# Residue replacements in a nanobody against PqqA binding protein

The target is PqqA binding protein: MSLPSLDSVPMLRRGFRFQFEPAQDCHVLLYPEGMVKLNDSAGEILKLVDGRRDVAAIVAALRERFPEVPGIDEDILAFLEVAHAQFWIELQ

The starting nanobody, numbered sequentially along its chain: EVQLVESGGGLVQPGRSLTLSCAASGFTISSYTMGWYRQAPGKQRELVAAIRRGDTGYADSVKGRFTISRDNAKNSIYLQMNSLRPEDTALYYCAAFSAVLLEDYWGQGTQVTVSS

Predicted structure:
């Protein structure tokens, strides 16, 4: 599996819903048979997965918001690769 | 059992230096972004410094004064704090985070007080 291209546009696959869950005090991915609890880093990335902005735009937005976090582009790409492999997202 | 244990906090005079240490157990720090956060009373917790592999990042308020470092053999990170100011007074936390692993770990914090 290769890292996503910067020009690809990630989008949640149908059947998955991203939302904040007050009872869990975190963001989650919901699907018909269950739920994935997300940590803060994964939640911040998935907030920007909208089917409209490409990976480069996601990286740029998170670099601006978290300028003190080193290597954030590599972490975002690695997360999107895993999310794609887990069938949470599509890459267009 | 995962633990992050901070040490090295204390009361120091302005302009002095202090070194914080954070020892990790139950996981290997090399797979995570490691960071130092601080929280002053009534304020939100803020990221002060972070290290990932060999790259570092700092909040603007501490650049040039604070240095984060890592010792993989001791599974530990450090924060060298120079030229301390009263506004650096806070509870300092060690943290480890990974979006890929869906893991965030936090220490209990060590108090740094900078006062005459």
């Amino acid at each position: 599996m290769s890292l996503p291209s910067l020009d690809s546009v990630p989008m949640l696959r149908r059947g998955f819903r991203f939302q904040f869950e007050p009872a869990q005090d975190c963001h989650v991915l919901l699907y018909p048979e269950g739920m994935v609890k997300l940590n803060d880093s994964a939640g911040e990335i998935l907030k920007l997965v909208d089917g409209r902005r490409d990976v480069a735009a996601i990286v740029a937005a998170l670099r601006e918001r978290f300028p003190e976090v080193p290597g954030i582009d590599e972490d975002i790409l690695a997360f999107l690769e895993v999310a794609h492999a887990q069938f949470w997202i599509e890459l267009q | 059992e995962v633990q992050l244990v901070e040490s090295g906090g204390g009361l120091v005079q302005p302009g002095r230096s202090l070194t914080l240490s954070c020892a990790a157990s139950g996981f290997t720090i090399s797979s995570y972004t490691m960071g130092w956060y601080r929280q002053a009373p009534g304020k939100q917790r803020e990221l002060v410094a972070a290290i990932r592999r060999g790259d570092t990042g700092y909040a603007d308020s501490v650049k040039g004064r604070f240095t984060i470092s890592r010792d993989n053999a001791k599974n530990s990170i450090y924060l060298q704090m120079n030229s301390l100011r009263p506004e650096d007074t806070a509870l300092y936390y060690c943290a480890a985070f990974s979006a890929v692993l869906l893991e965030d770990y936090w220490g209990q914090g060590t108090q740094v007080t900078v006062s005459s």

All structures and changes in binding below are computed predictions, not measurements.

## Design 1: Glu103Gly

Glu103, in the binder's CDR3, makes a backbone hydrogen bond with Asn39 in a target loop. Introduced into the binder, Glu103Gly gives a predicted affinity that is severely compromised. No reliable pose emerges. Glycine could in principle make the same bond, so its flexibility may be the problem, loosening CDR3. The starting sequence remains the working design.

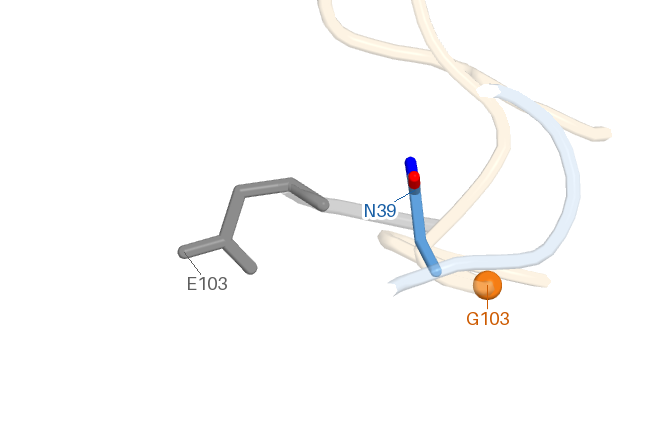
Glu103Gly laid onto the earlier pose near target Asn39, with the old side chain in gray, the new residue in orange and the target in blue. Dashes in these pictures mark polar contacts in a single prediction; the text counts only contacts that most of the models share.

## Design 2: Gly57Lys

Gly57, in CDR2, only grazes target Glu68 and Pro70. The Gly57Lys substitution sharply reduces modelled affinity for the target and is dropped. The binder cannot be placed with confidence. Despite the nearby negative charge, there may be too little room for lysine, or the backbone may need a shape that glycine adopts more easily.

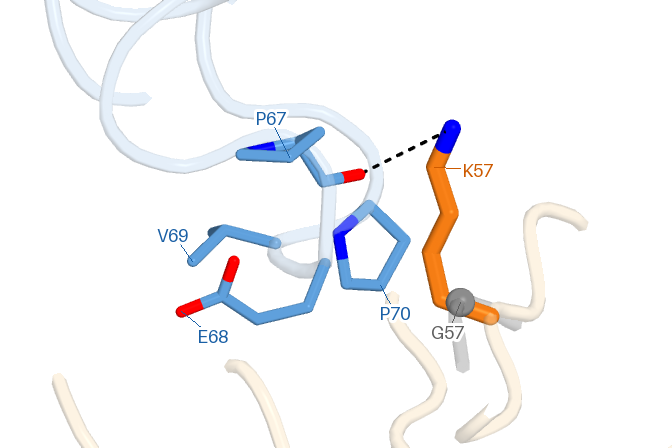
Gly57Lys beside target Pro67, Glu68, Val69 and Pro70.

## Design 3: Glu103Leu

This replacement returns to the CDR3 glutamate with the backbone bond to target Asn39. With Glu103Leu, the prediction is that the binder may well bind the target far less avidly, so glutamate stays. The bound arrangement is uncertain. Flexibility cannot explain both leucine and glycine; a shared explanation could be that this position prefers a polar or charged side chain.

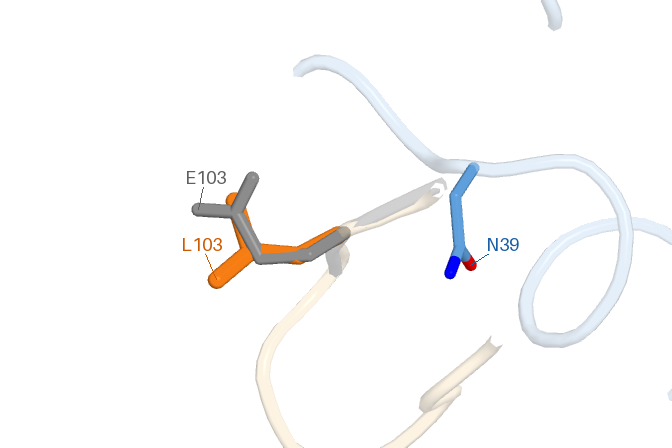
Glu103Leu near target Asn39.

## Design 4: Asp104Ser

Asp104, in CDR3, rests against target Asn39 and hydrogen bonds to it. It also bonds to the backbone of target Asp40, bringing like charges close together. Asp104Ser in the binder is expected to lower affinity for the target greatly, and is set aside. No dependable complex is predicted. The aspartate's hydrogen bonds probably outweigh any repulsion, and serine may be too short to reproduce them.

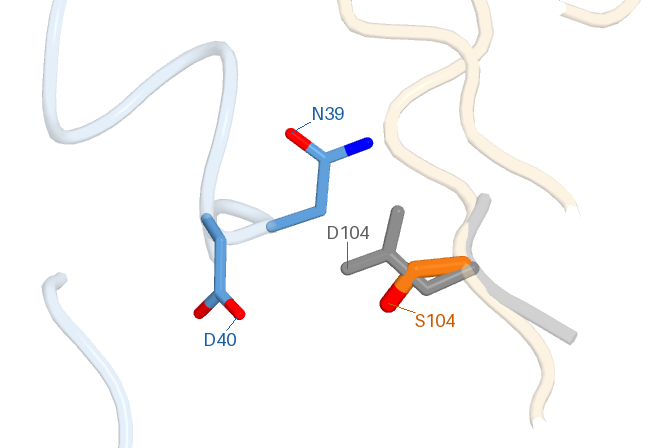
Asp104Ser with target Asn39 and Asp40.

## Design 5: Ser98Asn

Ser98 is another CDR3 residue with a backbone hydrogen bond to target Asn39. The Ser98Asn variant's computed engagement with the target likely fades a great deal, so serine is retained. There is no trustworthy pose to inspect, but the larger amide could crowd a place where the chains must approach closely.

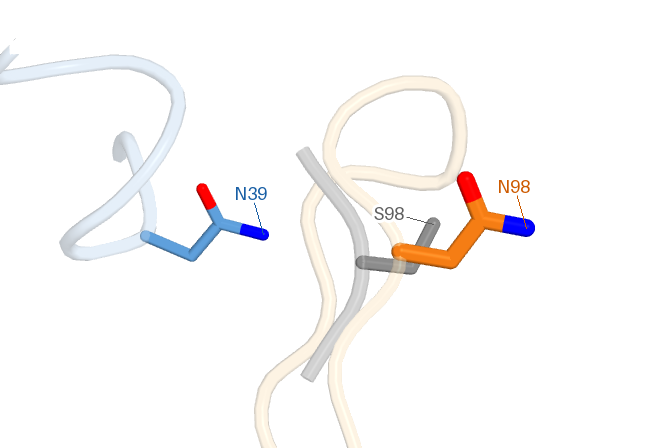
Ser98Asn next to target Asn39.

## Design 6: Ala50Lys and Asp55Gly

In CDR2, Ala50 sits against target Pro70, which Asp55 only brushes. With Ala50Lys and Asp55Gly in place, the target is predicted to be engaged far worse than by the working design. Neither is kept, and the pose is unresolved. Lysine might spoil a snug nonpolar fit against the proline, or glycine might slacken the loop; this design cannot separate the effects.

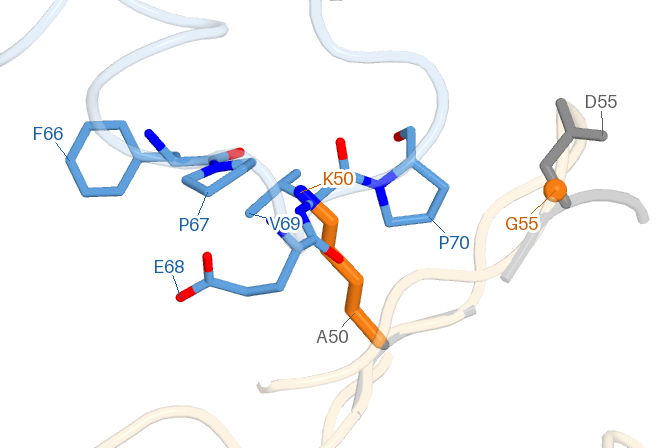
Ala50Lys and Asp55Gly overlaid on the earlier pose, beside target Phe66 through Pro70.

## Design 7: Asp55Arg and Gly57Asn

Both CDR2 positions lie at the edge of the interface, Asp55 near target Pro70 and Gly57 near target Glu68 and Pro70. Introduced together, Asp55Arg and Gly57Asn give a computed affinity that is badly compromised, and the pair is discarded. No convincing pose results. Since losing Gly57 was also costly in design 2, Gly57Asn is the likelier cause, though it is not tested alone.

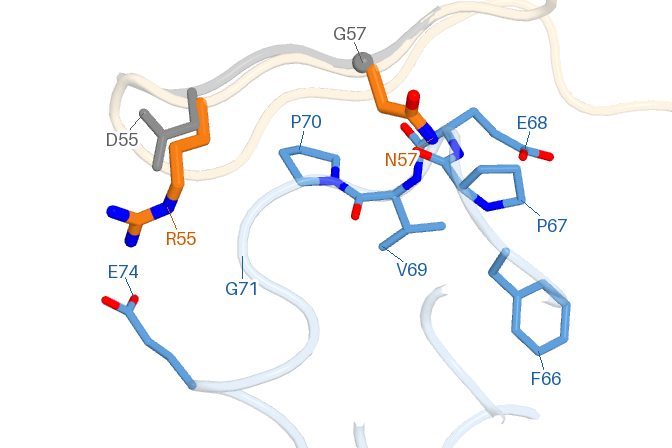
Asp55Arg and Gly57Asn overlaid on the earlier pose, with target Phe66 through Gly71 and Glu74.

## Design 8: Asp55Arg and Glu103Lys

These replacements reverse the charges of binder Asp55, which skims target Pro70, and binder Glu103, with its backbone bond to target Asn39. The double substitution enhances predicted affinity for the target and becomes the working design.

Arg55 forms a salt bridge with target Glu74, Lys103 preserves the backbone bond, and binder Phe97 now rests on target Val69. Added positive charge plausibly suits this acidic surface, and lysine fits the idea that position 103 prefers a long polar side chain. How the gain divides between the replacements is unclear.

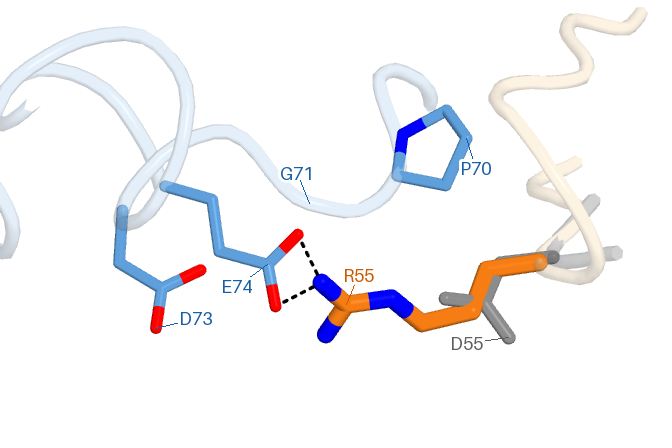
Asp55Arg with target Pro70, Gly71, Asp73 and Glu74.

## Design 9: Tyr58Ser and Lys103His

Tyr58, in CDR2, has only glancing contact with target Glu68, while binder Lys103 holds the backbone bond to target Asn39. With Tyr58Ser and Lys103His, the modelled binder may well bind the target less avidly, so neither is adopted. Those contacts persist and do not explain the decline. Histidine's mostly neutral side chain or the loss of the tyrosine ring could be responsible.

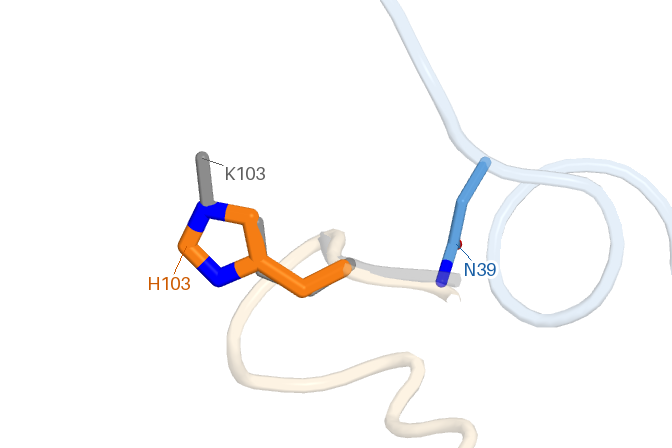
Lys103His near target Asn39.

## Design 10: Arg55Gly and Ala59Gly

In CDR2, Arg55 pairs with target Glu74, and Ala59 scarcely reaches target Glu68. Arg55Gly and Ala59Gly in the binder are expected to lower affinity for the target steeply, and are not carried forward. The complex has no well-defined pose. Glycine cannot make the salt bridge, and the extra glycines may also leave CDR2 too mobile.

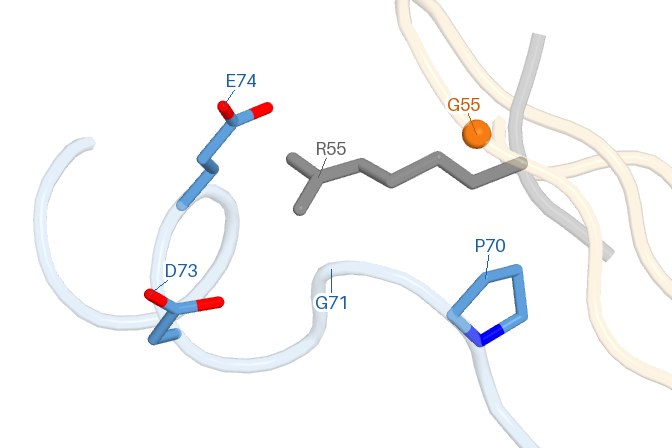
Arg55Gly beside target Pro70, Gly71, Asp73 and Glu74.

## Design 11: Arg55Ser and Phe97Leu

Binder Arg55 supplies the salt bridge to target Glu74, and Phe97, in CDR3, leans on target Val69. With Arg55Ser and Phe97Leu, the variant's predicted engagement with the target likely fades, and the working design stands. Ser55 merely brushes target Pro70, while Leu97 has no lasting target contact. Both side chains seem too short to reach the former partners, and either loss could matter.

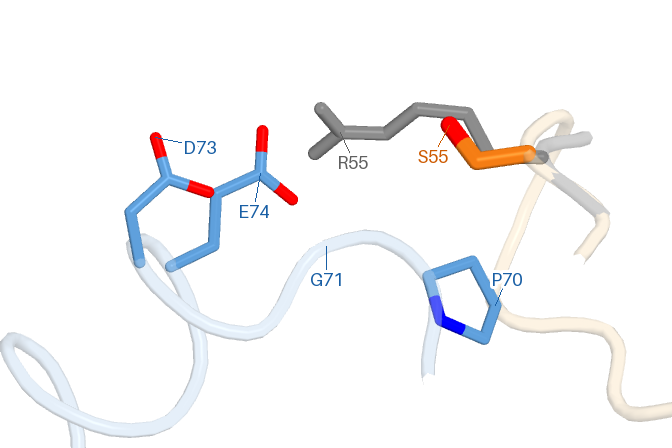
Arg55Ser near target Pro70, Gly71, Asp73 and Glu74.

## Design 12: Tyr32Phe and Gly54Thr

Neither Tyr32 in CDR1 nor Gly54 in CDR2 touches the target consistently. With Tyr32Phe and Gly54Thr in place, the target is predicted to be engaged better than by the working design, and both are carried forward. The new residues make no steady target contact either, so the contacts offer no explanation. One or both might help settle the loops into their binding shape.

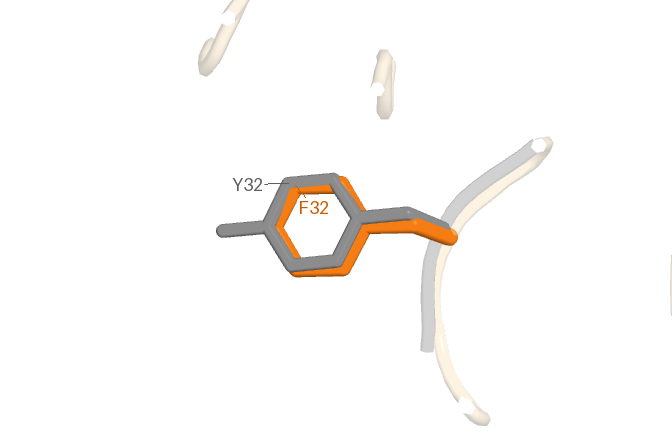
Tyr32Phe, with no target residue close enough to be drawn.

## Design 13: Ser98Gln

Binder Ser98 still makes its backbone hydrogen bond with target Asn39. Introduced into the binder, Ser98Gln gives a modelled affinity that is heavily compromised, so serine stays. As with asparagine, no reliable pose is found. Both amides are polar but larger than serine, which suggests that size is the constraint here.

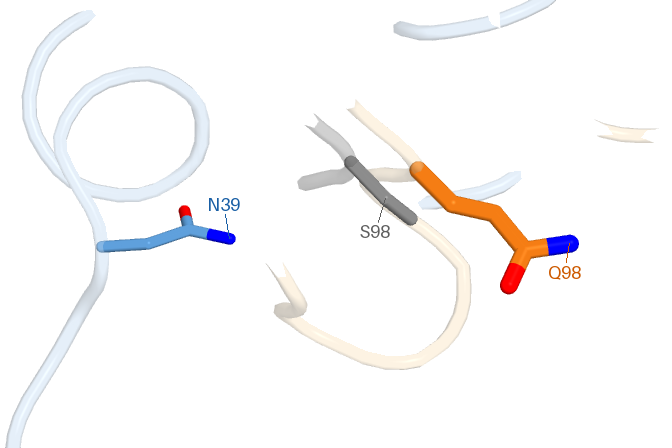
Ser98Gln beside target Asn39.

## Design 14: Arg55Asp

In the current working design, Arg55 forms salt bridges with target Asp73 and Glu74 and lies against the latter. The Arg55Asp substitution, a return to the starting residue, reduces computed affinity for the target. Asp55 makes only faint contact with target Pro70. This comparison isolates a contribution from arginine, most likely through attraction to the acidic start of the target helix. Arg55 is retained.

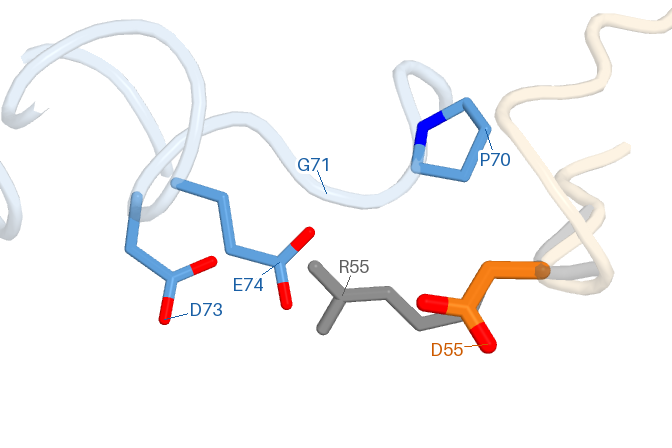
Arg55Asp with target Pro70, Gly71, Asp73 and Glu74.

## Design 15: Leu102Ile

Leu102, in CDR3, makes a hydrophobic contact with target Leu38. With Leu102Ile, the binder may well bind the target less avidly, according to the prediction, and leucine is kept.

Ile102 touches target Leu38, Asn39 and Trp88. Elsewhere, however, binder Arg52 loses contact with target Gly71, binder Ala99 with target Ala42, and binder Asp104 no longer bonds to the backbone of target Asp40. Branching closer to the backbone may shift the binder, trading overall fit for local packing.

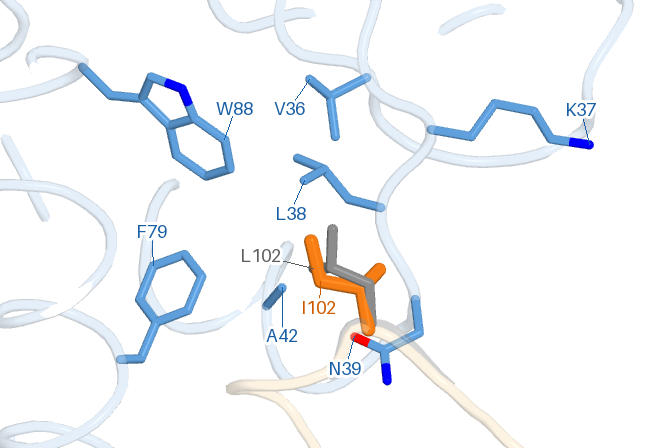
Leu102Ile among target Val36 through Asn39, Ala42, Phe79 and Trp88.

## Design 16: Thr33Asp

Thr33, in CDR1, hydrogen bonds to target Asp75. Thr33Asp in the binder is expected to lower affinity for the target drastically, and is dropped. The binder's placement becomes uncertain. The probable cause is that a hydroxyl able to donate a hydrogen bond gives way to a carboxylate that repels the target's aspartate.

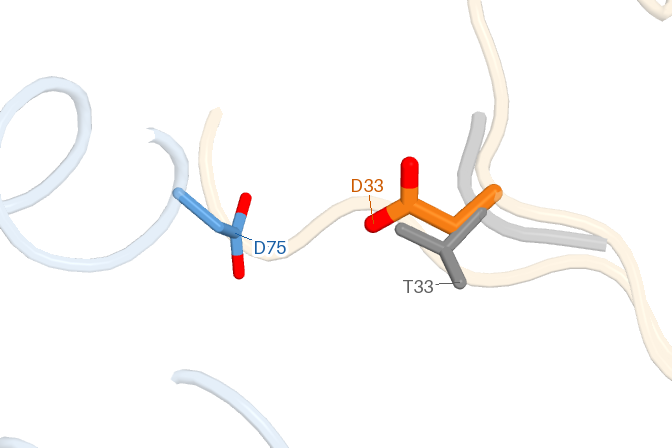
Thr33Asp next to target Asp75.

## Design 17: Ser30Thr

Ser30, in CDR1, has no persistent contact with the target. The Ser30Thr variant's modelled engagement with the target likely remains steady. Threonine finds no stable partner either, so its extra methyl group presumably sits clear of the interface. The working design keeps serine.

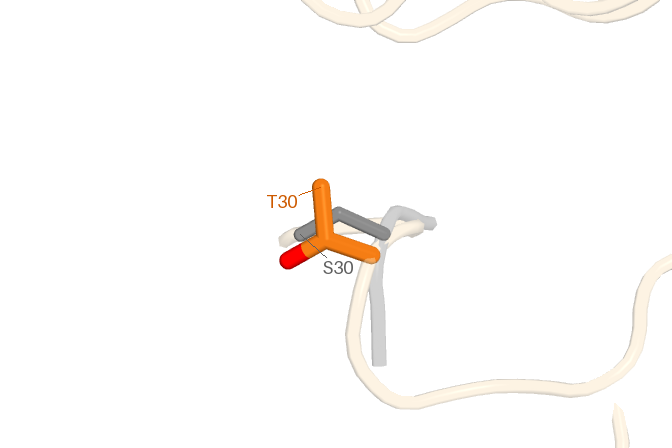
Ser30Thr, with no target residue near enough to show.

## Design 18: Phe97Trp

Phe97, in CDR3, lies against target Val69. With Phe97Trp in place, the target is predicted to be engaged better than by the working design, and the replacement is kept. Trp97 maintains that contact, and binder Ala99 gains a backbone hydrogen bond to target Ser41. The larger ring may seat CDR3 more snugly, consistent with the smaller leucine losing contact in design 11.

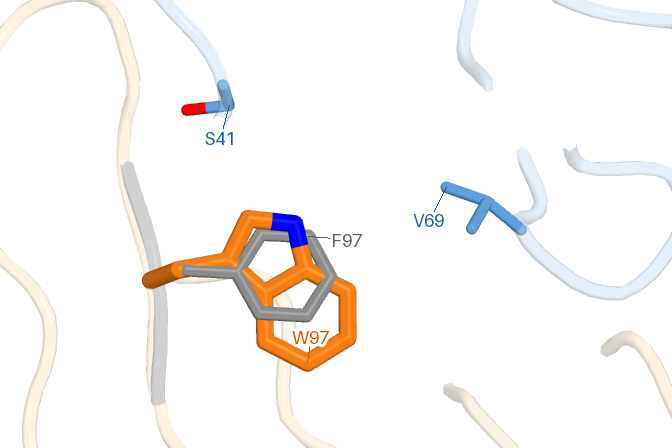
Phe97Trp with target Ser41 and Val69.

## The resulting nanobody

The best design overall is design 18, which carries Tyr32Phe, Gly54Thr, Asp55Arg, Phe97Trp and Glu103Lys. It is predicted to bind far better than the starting nanobody, and its interface is modelled with confidence.

Its sequence: EVQLVESGGGLVQPGRSLTLSCAASGFTISSFTMGWYRQAPGKQRELVAAIRRTRTGYADSVKGRFTISRDNAKNSIYLQMNSLRPEDTALYYCAAWSAVLLKDYWGQGTQVTVSS

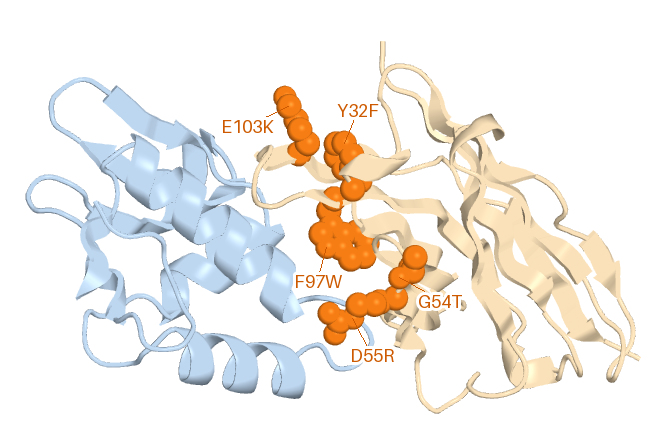
The whole final complex, with the target in pale blue, the binder in pale orange and side chains that differ from the start as orange spheres.

## What this target wants from a binder

The predictions favor a CDR3 that lies closely along target Leu38 to Ala42. Binder Ser98, Lys103 and Asp104 all hydrogen bond with target Asn39, and side chains matter even where the bond involves backbone. The preferred set is a small serine at 98, a long charged residue at 103 and aspartate at 104.

Nonpolar contacts complete that fit: a large aromatic at binder position 97 against target Val69, leucine at 102 against target Leu38, and binder Ala99 and Val100 against target Phe79. Binder Leu47 and Ala50 meet target Glu68 and Pro70, respectively. Positions 47, 99 and 100 are never varied, so their roles rest on the modelled structure alone.

Opposite target Asp73, Glu74 and Asp75, the predictions favor positive charge and hydrogen bond donors, supplied by binder Arg55, Thr33 and the unvaried Arg52. Binder Phe32 and Thr54 are favored as a pair, apparently indirectly.

They disfavor aspartate at binder positions 33 and 55, larger amides at 98, isoleucine at 102, glycine or leucine at 103, serine at 104 and replacing Gly57. New glycines in CDR2 and lysine at 50 also look risky, though that evidence comes only from paired replacements.